# Mutants of a minibinder against an Escallonia RNase H type-1 domain-containing protein

A tryptophan at the end of a helix was the landmark of the binding site on the target, an RNase H type-1 domain-containing protein from Escallonia. Every structure and binding effect described here was computed, not measured.

Target sequence: MADVYQPSVAPTWTPSLPCYGGVNHRQMRVEQLPPRKVTLVQWHPPSPGFLKLNTDGSAFGQPGPASYGGLIRGEKGEWICGYAGNIGIRTSLTAEICGIYKGLCLIREKNLCRVMIETDCMAAISLISSREEVDDKHPMKRIIDECREIMASCGCFMVHTVREGNFCADMLAKLGHWLQSDYIELRDPPLEVTPYLSRDAVGFKYKRPLRHCAPKGNFIEIEPQEGIEQRDAKIKVVRVT

Starting minibinder, 69 residues: STERFESNIRAMKGSESAKRAIIRLIRRVARGELTAEEAYEEVKKIAKRNGMEPVALFVKTLLIQAARN

Backbone model:
Amino acid sequence: MADVYQPSVAPTWTPSLPCYGGVNHRQMRVEQLPPRKVTLVQWHPPSPGFLKLNTDGSAFGQPGPASYGGLIRGEKGEWICGYAGNIGIRTSLTAEICGIYKGLCLIREKNLCRVMIETDCMAAISLISSREEVDDKHPMKRIIDECREIMASCGCFMVHTVREGNFCADMLAKLGHWLQSDYIELRDPPLEVTPYLSRDAVGFKYKRPLRHCAPKGNFIEIEPQEGIEQRDAKIKVVRVT
Amino acid sequence: STERFESNIRAMKGSESAKRAIIRLIRRVARGELTAEEAYEEVKKIAKRNGMEPVALFVKTLLIQAARN
């Protein structure tokens, strides 16, 4: 029985259940594949004395309709606040950077310190965490410089996660597509997010197959690098509300 | 006060008349004239007529919070 991953490209805001093990089975499934390897992925609360900001961007097309979202949680995984926004037609990388930027602005506004910033976008982490001067002609230079400034003043630093450790932020970014505003603050978690908040708080582990260890169909799940050579990670979520 | 919930509704895509109707429901819930569940049944109808079904459950979040006044 073959399952077909189909990424969602429509703006939908029903909570997408994580697509566990998008294992593609074909009739020629063979047991001679390499030993199955599965990574367990969970959201980790921040170290004691820290908060954690999770951020995500969403774009349908490169460029295309784009949005962002994020949330701040304490060391027990409790919701402190969240945010989302619509940024019109943008690239995926721009959406990711805007999500980080708006989260940093919120950190500054609330006078928070010692925040771990966690995202699944290595390109954004590389740009913002680098000590190299951003090219004066880079379209995001001003925003990247301000991100660095806020991070230094608030004691923030960035870490990478994979999608399964970032589901709450992914869902909030998807909410952003339904806004006409470029920013709202969410003092309470949306109902769609609360099951994922609960899972993260108790250390729920998602199974994630590795590239070429995917059973039985050579399934691939590789996190994309924004704006490099990947147009679409095989992140296999199909949800419609 | 319901101002923050009303602000979130205004930030959504959708017809202005639909958003005004939803805001009136939030206010009635906050005043105790409706339960959040009664208001949500009306929200579902409004959302269906206006292409806002994907955010109906987000609006339910706001109704529940308004009921806790």

That tryptophan, target Trp178, lay against binder Lys13, Pro54 and Val55. Binder residues 10, 11 and 13 hydrogen-bonded with the target between His177 and Ser181, while the binder's fourth helix covered a largely nonpolar patch formed by target Leu175, Leu186, Pro190 and Leu191. Each mutant was made from the running best, initially this design.

## R4Y

The R4Y mutant was predicted to bind more avidly than the starting design. In the binder's first helix, Arg4 had formed a salt bridge with target Asp188 but rested against the like-charged Arg187. Tyrosine gave up the bridge, stayed against target Arg187 and hydrogen-bonded to the backbone of Glu185 and Arg187. Binder Lys19 also gained a hydrogen bond to target Gln180. Less repulsion and the new bonds probably outweighed the lost bridge, and R4Y was carried forward.

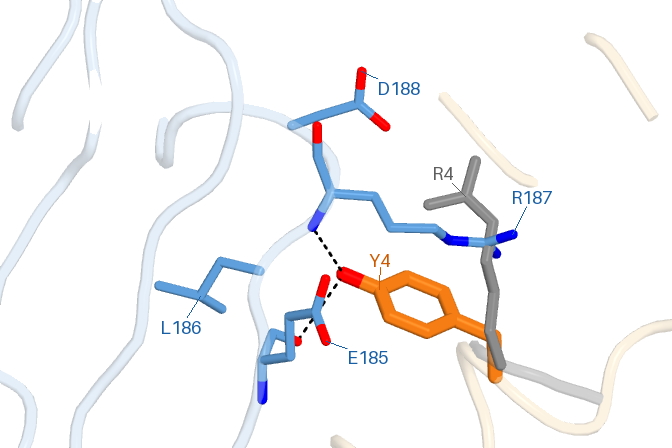
R4Y, with the old side chain in gray, the new one in orange, and target Glu185, Leu186, Arg187 and Asp188 in blue. The close-ups each come from a single predicted structure, whose polar contacts are dashed; the discussion ignores those that don't recur across predictions.

## K60I

Carrying K60I, the modelled complex appeared far less stable than the running best. Lys60, in the binder's fourth helix, had leaned on target Leu191, and the mutant could not be placed reliably on the target. A short, branched isoleucine may not reach the leucine as the long, flexible lysine did.

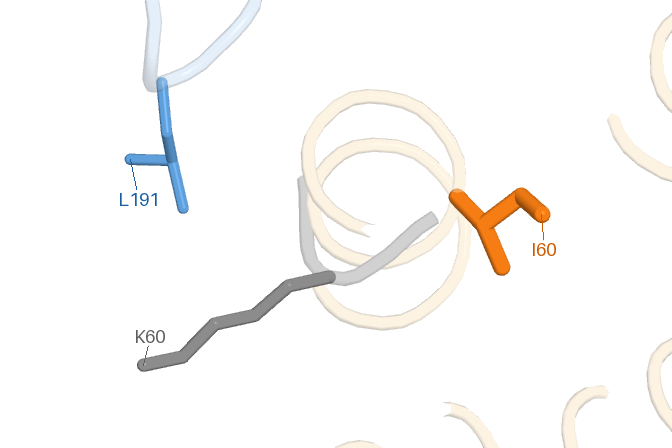
K60I beside target Leu191, with the mutant laid onto the earlier design's pose.

## A11W

Mutant A11W behaved in the prediction as a severely compromised binder. Ala11, at the end of the binder's first helix, had paired its backbone with that of target Gln180 and Ser181. With tryptophan, no dependable binding arrangement emerged. Backbone pairing needs a close approach, which the bulky ring plausibly blocked.

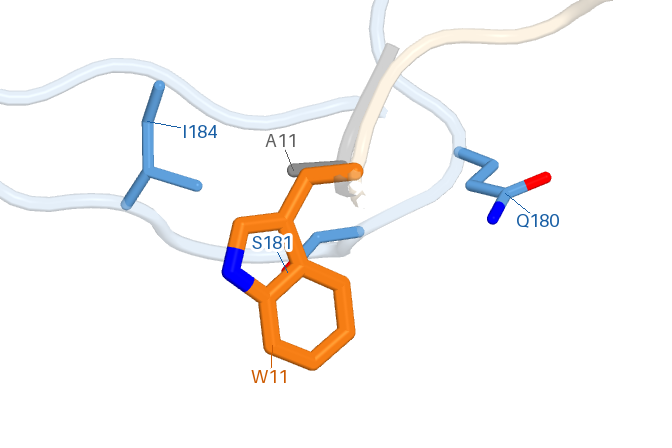
A11W with target Gln180, Ser181 and Ile184.

## P54V

The computed verdict on P54V was that it destabilized binding. Proline and valine both touched target Trp178 from the loop before the binder's fourth helix, so the contacts did not explain the loss. Proline's rigid ring may have held that loop in a suitable shape.

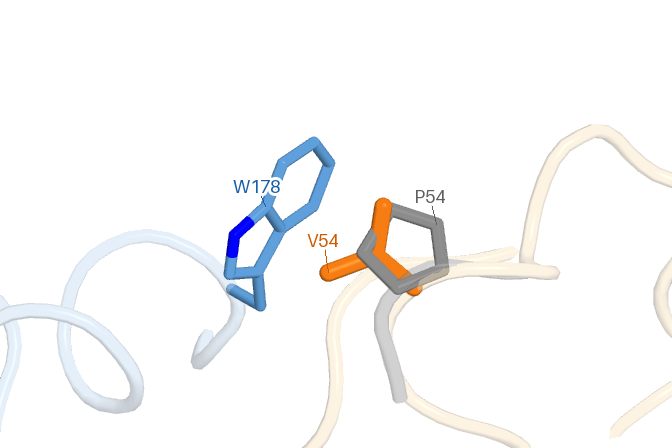
P54V beside target Trp178.

## Y4Q and L57V

The mutant with Y4Q and L57V was expected to bind far less avidly than the running best. Binder Tyr4 had bonded to the target backbone at Glu185 and Arg187, and Leu57, in the fourth helix, had met target Leu191 and Glu192. The mutant's placement was uncertain. Both replacements shortened a contacting side chain, and either could have caused the loss.

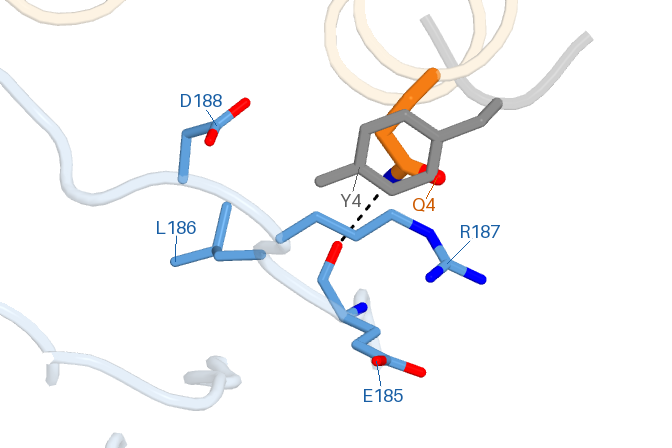
Y4Q with target Glu185, Leu186, Arg187 and Asp188.

## K13M

With K13M, the predicted complex looked much less stable than the running best. From a binder loop, Lys13 had stretched along target Trp178, Leu179 and Gln180, paired backbones with Trp178 and hydrogen-bonded to the backbone of His177. No trustworthy complex was obtained with methionine, which offers a long nonpolar chain but no amino group. That suggested the lysine's charged, hydrogen-bonding tip mattered.

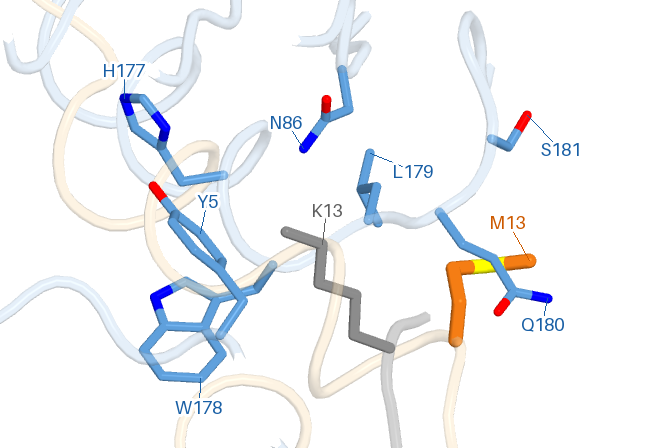
K13M laid onto the earlier design's pose, with target residues including His177, Trp178, Leu179 and Gln180.

## I64S

Mutant I64S was modelled as a badly weakened binder. Ile64, in the binder's fourth helix, had only grazed target Leu191, and serine made no lasting target contact. So small a contact hardly explained the loss. Isoleucine may also have supported the binder's own fold, which a small polar residue would do poorly.

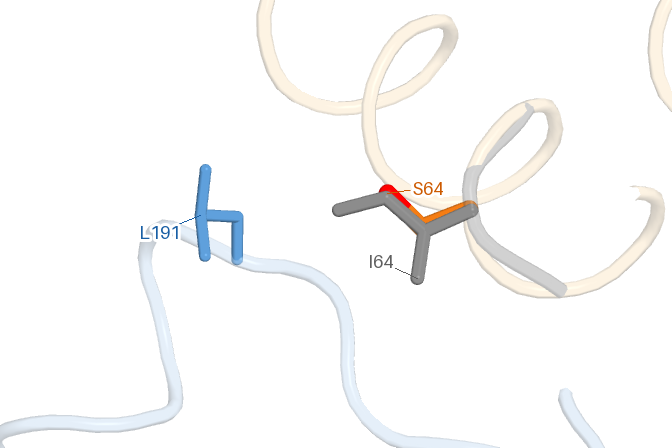
I64S near target Leu191.

## K13V and N50R

For K13V with N50R, the predicted verdict was strongly destabilizing. Binder Lys13 had engaged target His177 through Gln180, whereas Asn50, in the third helix, had no consistent partner on the target. The mutant had no well-defined position. Valine lacks both the reach and the amino group of lysine, so the result fitted K13M, although N50R may have contributed.

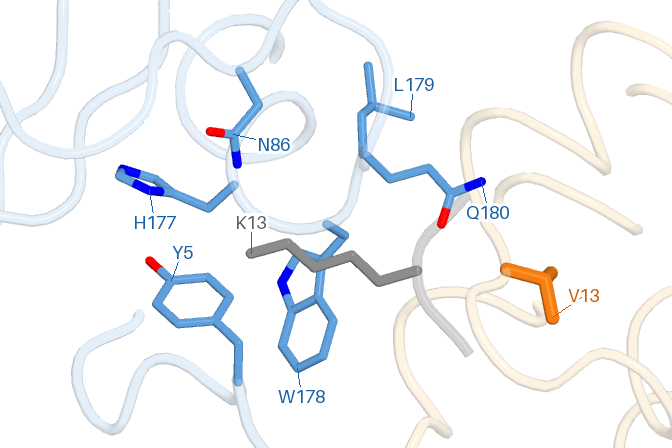
K13V laid onto the earlier design's pose, with target residues including His177, Trp178, Leu179 and Gln180.

## G14A

The G14A mutant was predicted to bind about as well as the running best. Neither glycine nor alanine at this binder loop position kept contact with the target, and the added methyl group seemed to be tolerated. The mutation was not carried forward.

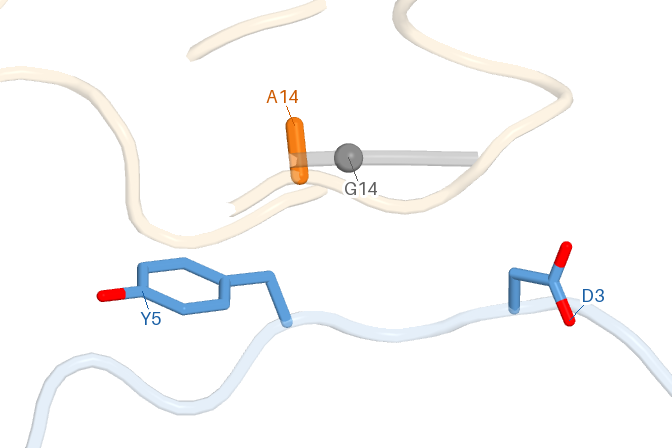
G14A with target Asp3 and Tyr5.

## S15P and Q65R

Carrying S15P and Q65R, the computed complex appeared more stable than the running best. In the binder's fourth helix, Gln65 had rested against target Asp188, and arginine kept that contact while adding a salt bridge. Binder position 15 had no regular target contact before or after, but proline could have stiffened the loop leading into the second helix. This mutant could not separate the two effects, and both mutations joined R4Y in the running best.

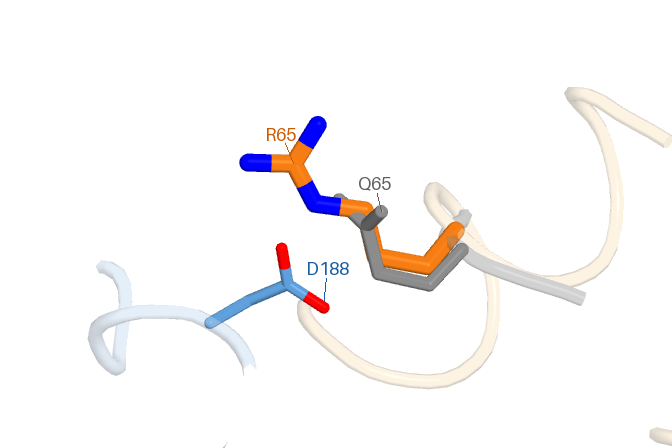
Q65R beside target Asp188.

## R10W and F58I

The mutant combining R10W and F58I behaved in the model as a much poorer binder. Position 10, in the binder's first helix, kept its backbone hydrogen bond to target Gln180. In the fourth helix, Phe58 had covered target Leu186 and Pro190, whereas isoleucine met Leu175 and Pro190. Binder Thr61 gained contact with target Asp188. Isoleucine may have filled the nonpolar patch less fully than the aromatic ring, but R10W could have shared the blame.

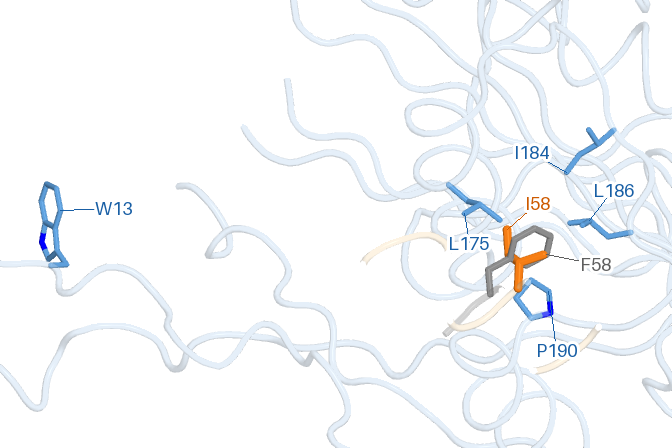
F58I with target Trp13, Leu175, Ile184, Leu186 and Pro190.

## L57F

The computed verdict on L57F was a large destabilization of binding. Phenylalanine touched target Glu192 as leucine had, but binder Val55 lost target Trp178, and binder Thr61 exchanged its contact with target Pro190 for one with Asp188. The larger ring probably shifted how the fourth helix sat.

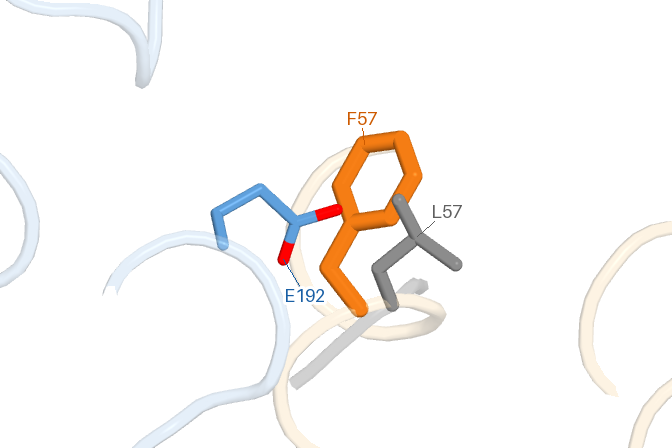
L57F beside target Glu192.

## M12S

The M12S mutant was expected to bind much less avidly than the running best. Met12, in the loop after the binder's first helix, had only brushed target Trp178, Leu179 and Gln180, yet serine left the binding geometry unresolved. A sizeable nonpolar side chain may have been needed to brace the loop between binder Ala11 and Lys13.

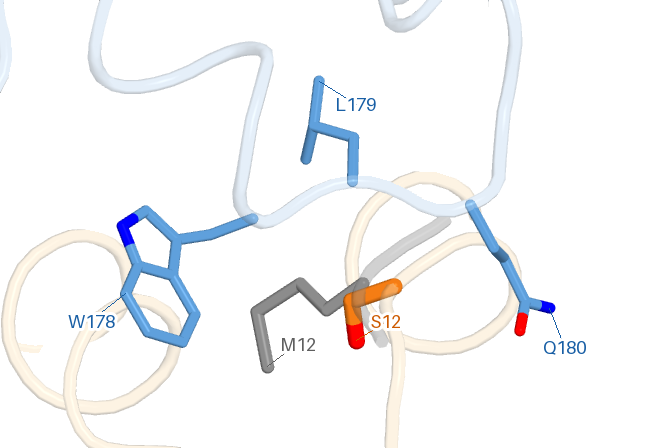
M12S laid onto the earlier design's pose, with target Trp178, Leu179 and Gln180.

## L57Y

With L57Y, the modelled complex looked far less stable than the running best. Tyrosine reached target Leu191 as well as Glu192, but binder Val55 again lost target Trp178. Binder Thr61 gave up target Pro190 and its hydrogen bond to the Leu191 backbone, instead touching Asp188 and bonding to the Pro189 backbone. As with L57F, an aromatic ring seemed to displace the neighboring contacts.

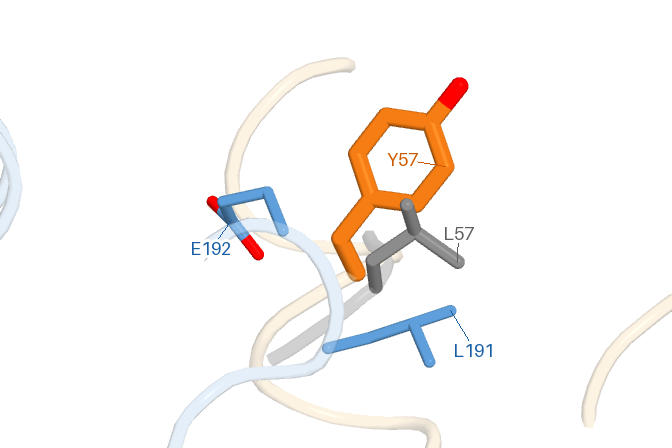
L57Y with target Leu191 and Glu192, the old binder laid onto the new pose.

## M12L

Mutant M12L behaved in the prediction as an improved binder. Like methionine, leucine made only glancing contact with target Trp178, Leu179 and Gln180, so the contacts left the gain unexplained. Taken with M12S, the result suggested that the loop benefited from nonpolar bulk, perhaps more so from the less flexible leucine. M12L was carried forward.

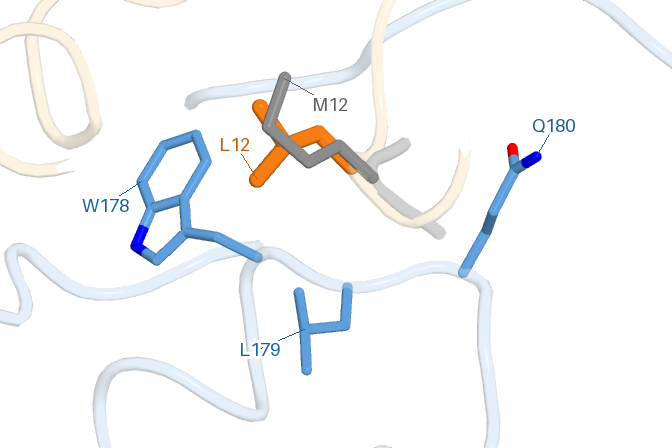
M12L with target Trp178, Leu179 and Gln180.

## R65Q

For R65Q, the predicted verdict was neutral for binding. Restoring glutamine removed the salt bridge to target Asp188 while preserving contact with that residue. The bridge therefore seemed to add little in this background, hinting that S15P had contributed to the earlier paired gain, though it was never tried alone. The running best kept Arg65.

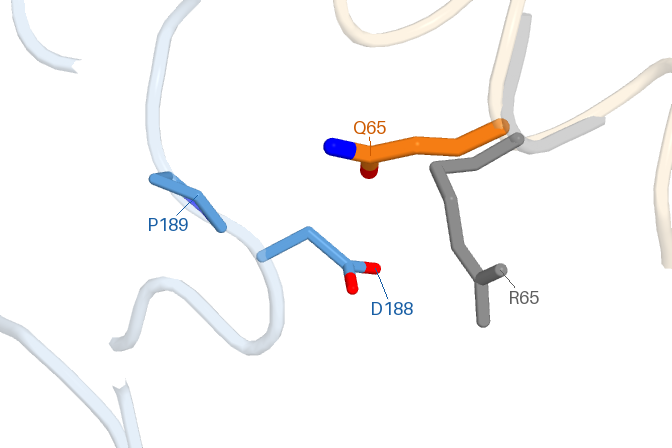
R65Q with target Asp188 and Pro189.

## E16K

The E16K mutant was computed to bind about as well as the running best. Glu16, in the binder's second helix, had lain against the like-charged target Asp3. Lysine removed that repulsion but formed no persistent contact of its own, perhaps because this end of the target chain was mobile. The mutation was not kept.

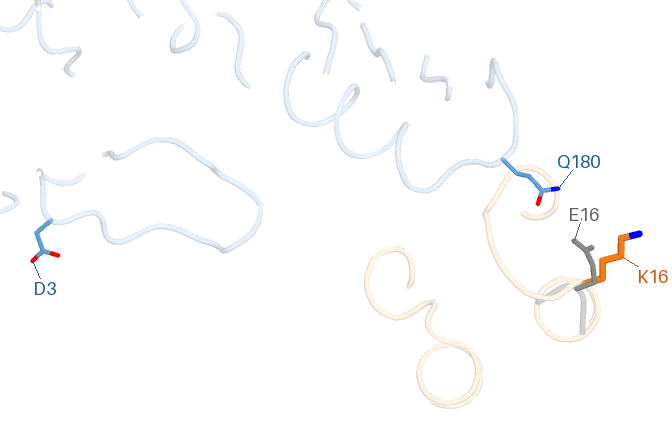
E16K with target Asp3 and Gln180.

## The design with R4Y, M12L, S15P and Q65R

The best design overall carried R4Y, M12L, S15P and Q65R. It was predicted to bind far better than the starting design, and its interface was modelled with confidence.

Final sequence: STEYFESNIRALKGPESAKRAIIRLIRRVARGELTAEEAYEEVKKIAKRNGMEPVALFVKTLLIRAARN

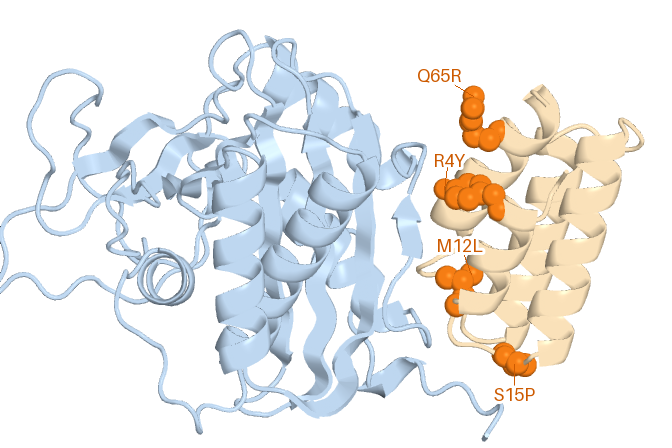
The whole final complex, with the target in pale blue, the binder in pale orange and the side chains that differ from the start as orange spheres.

## What the target wanted from a binder

Around target Trp178 and the backbone beside it, the predictions favored a closely fitting binder surface: a small Ala11, a nonpolar Leu12, a long, hydrogen-bonding Lys13 and a rigid Pro54. Beside target Arg187, they preferred a neutral tyrosine able to bond to the backbone over a like-charged arginine at binder position 4.

Over the target's nonpolar patch, the favored binder helix offered a mid-sized Leu57, an aromatic Phe58, a long Lys60 and a nonpolar Ile64, with Thr61 bonded to the backbone of target Leu191. Support for Phe58 came only from a double mutant, and Thr61 was never varied. Binder Pro15 and Arg65 were favored as a pair, although glutamine served about as well at 65, and positions 14 and 16 tolerated the changes tried.

The predictions argued against aromatic bulk at binder positions 11 and 57, serine at 12 or 64, valine at 54, and nonpolar replacements for Lys13 or Lys60.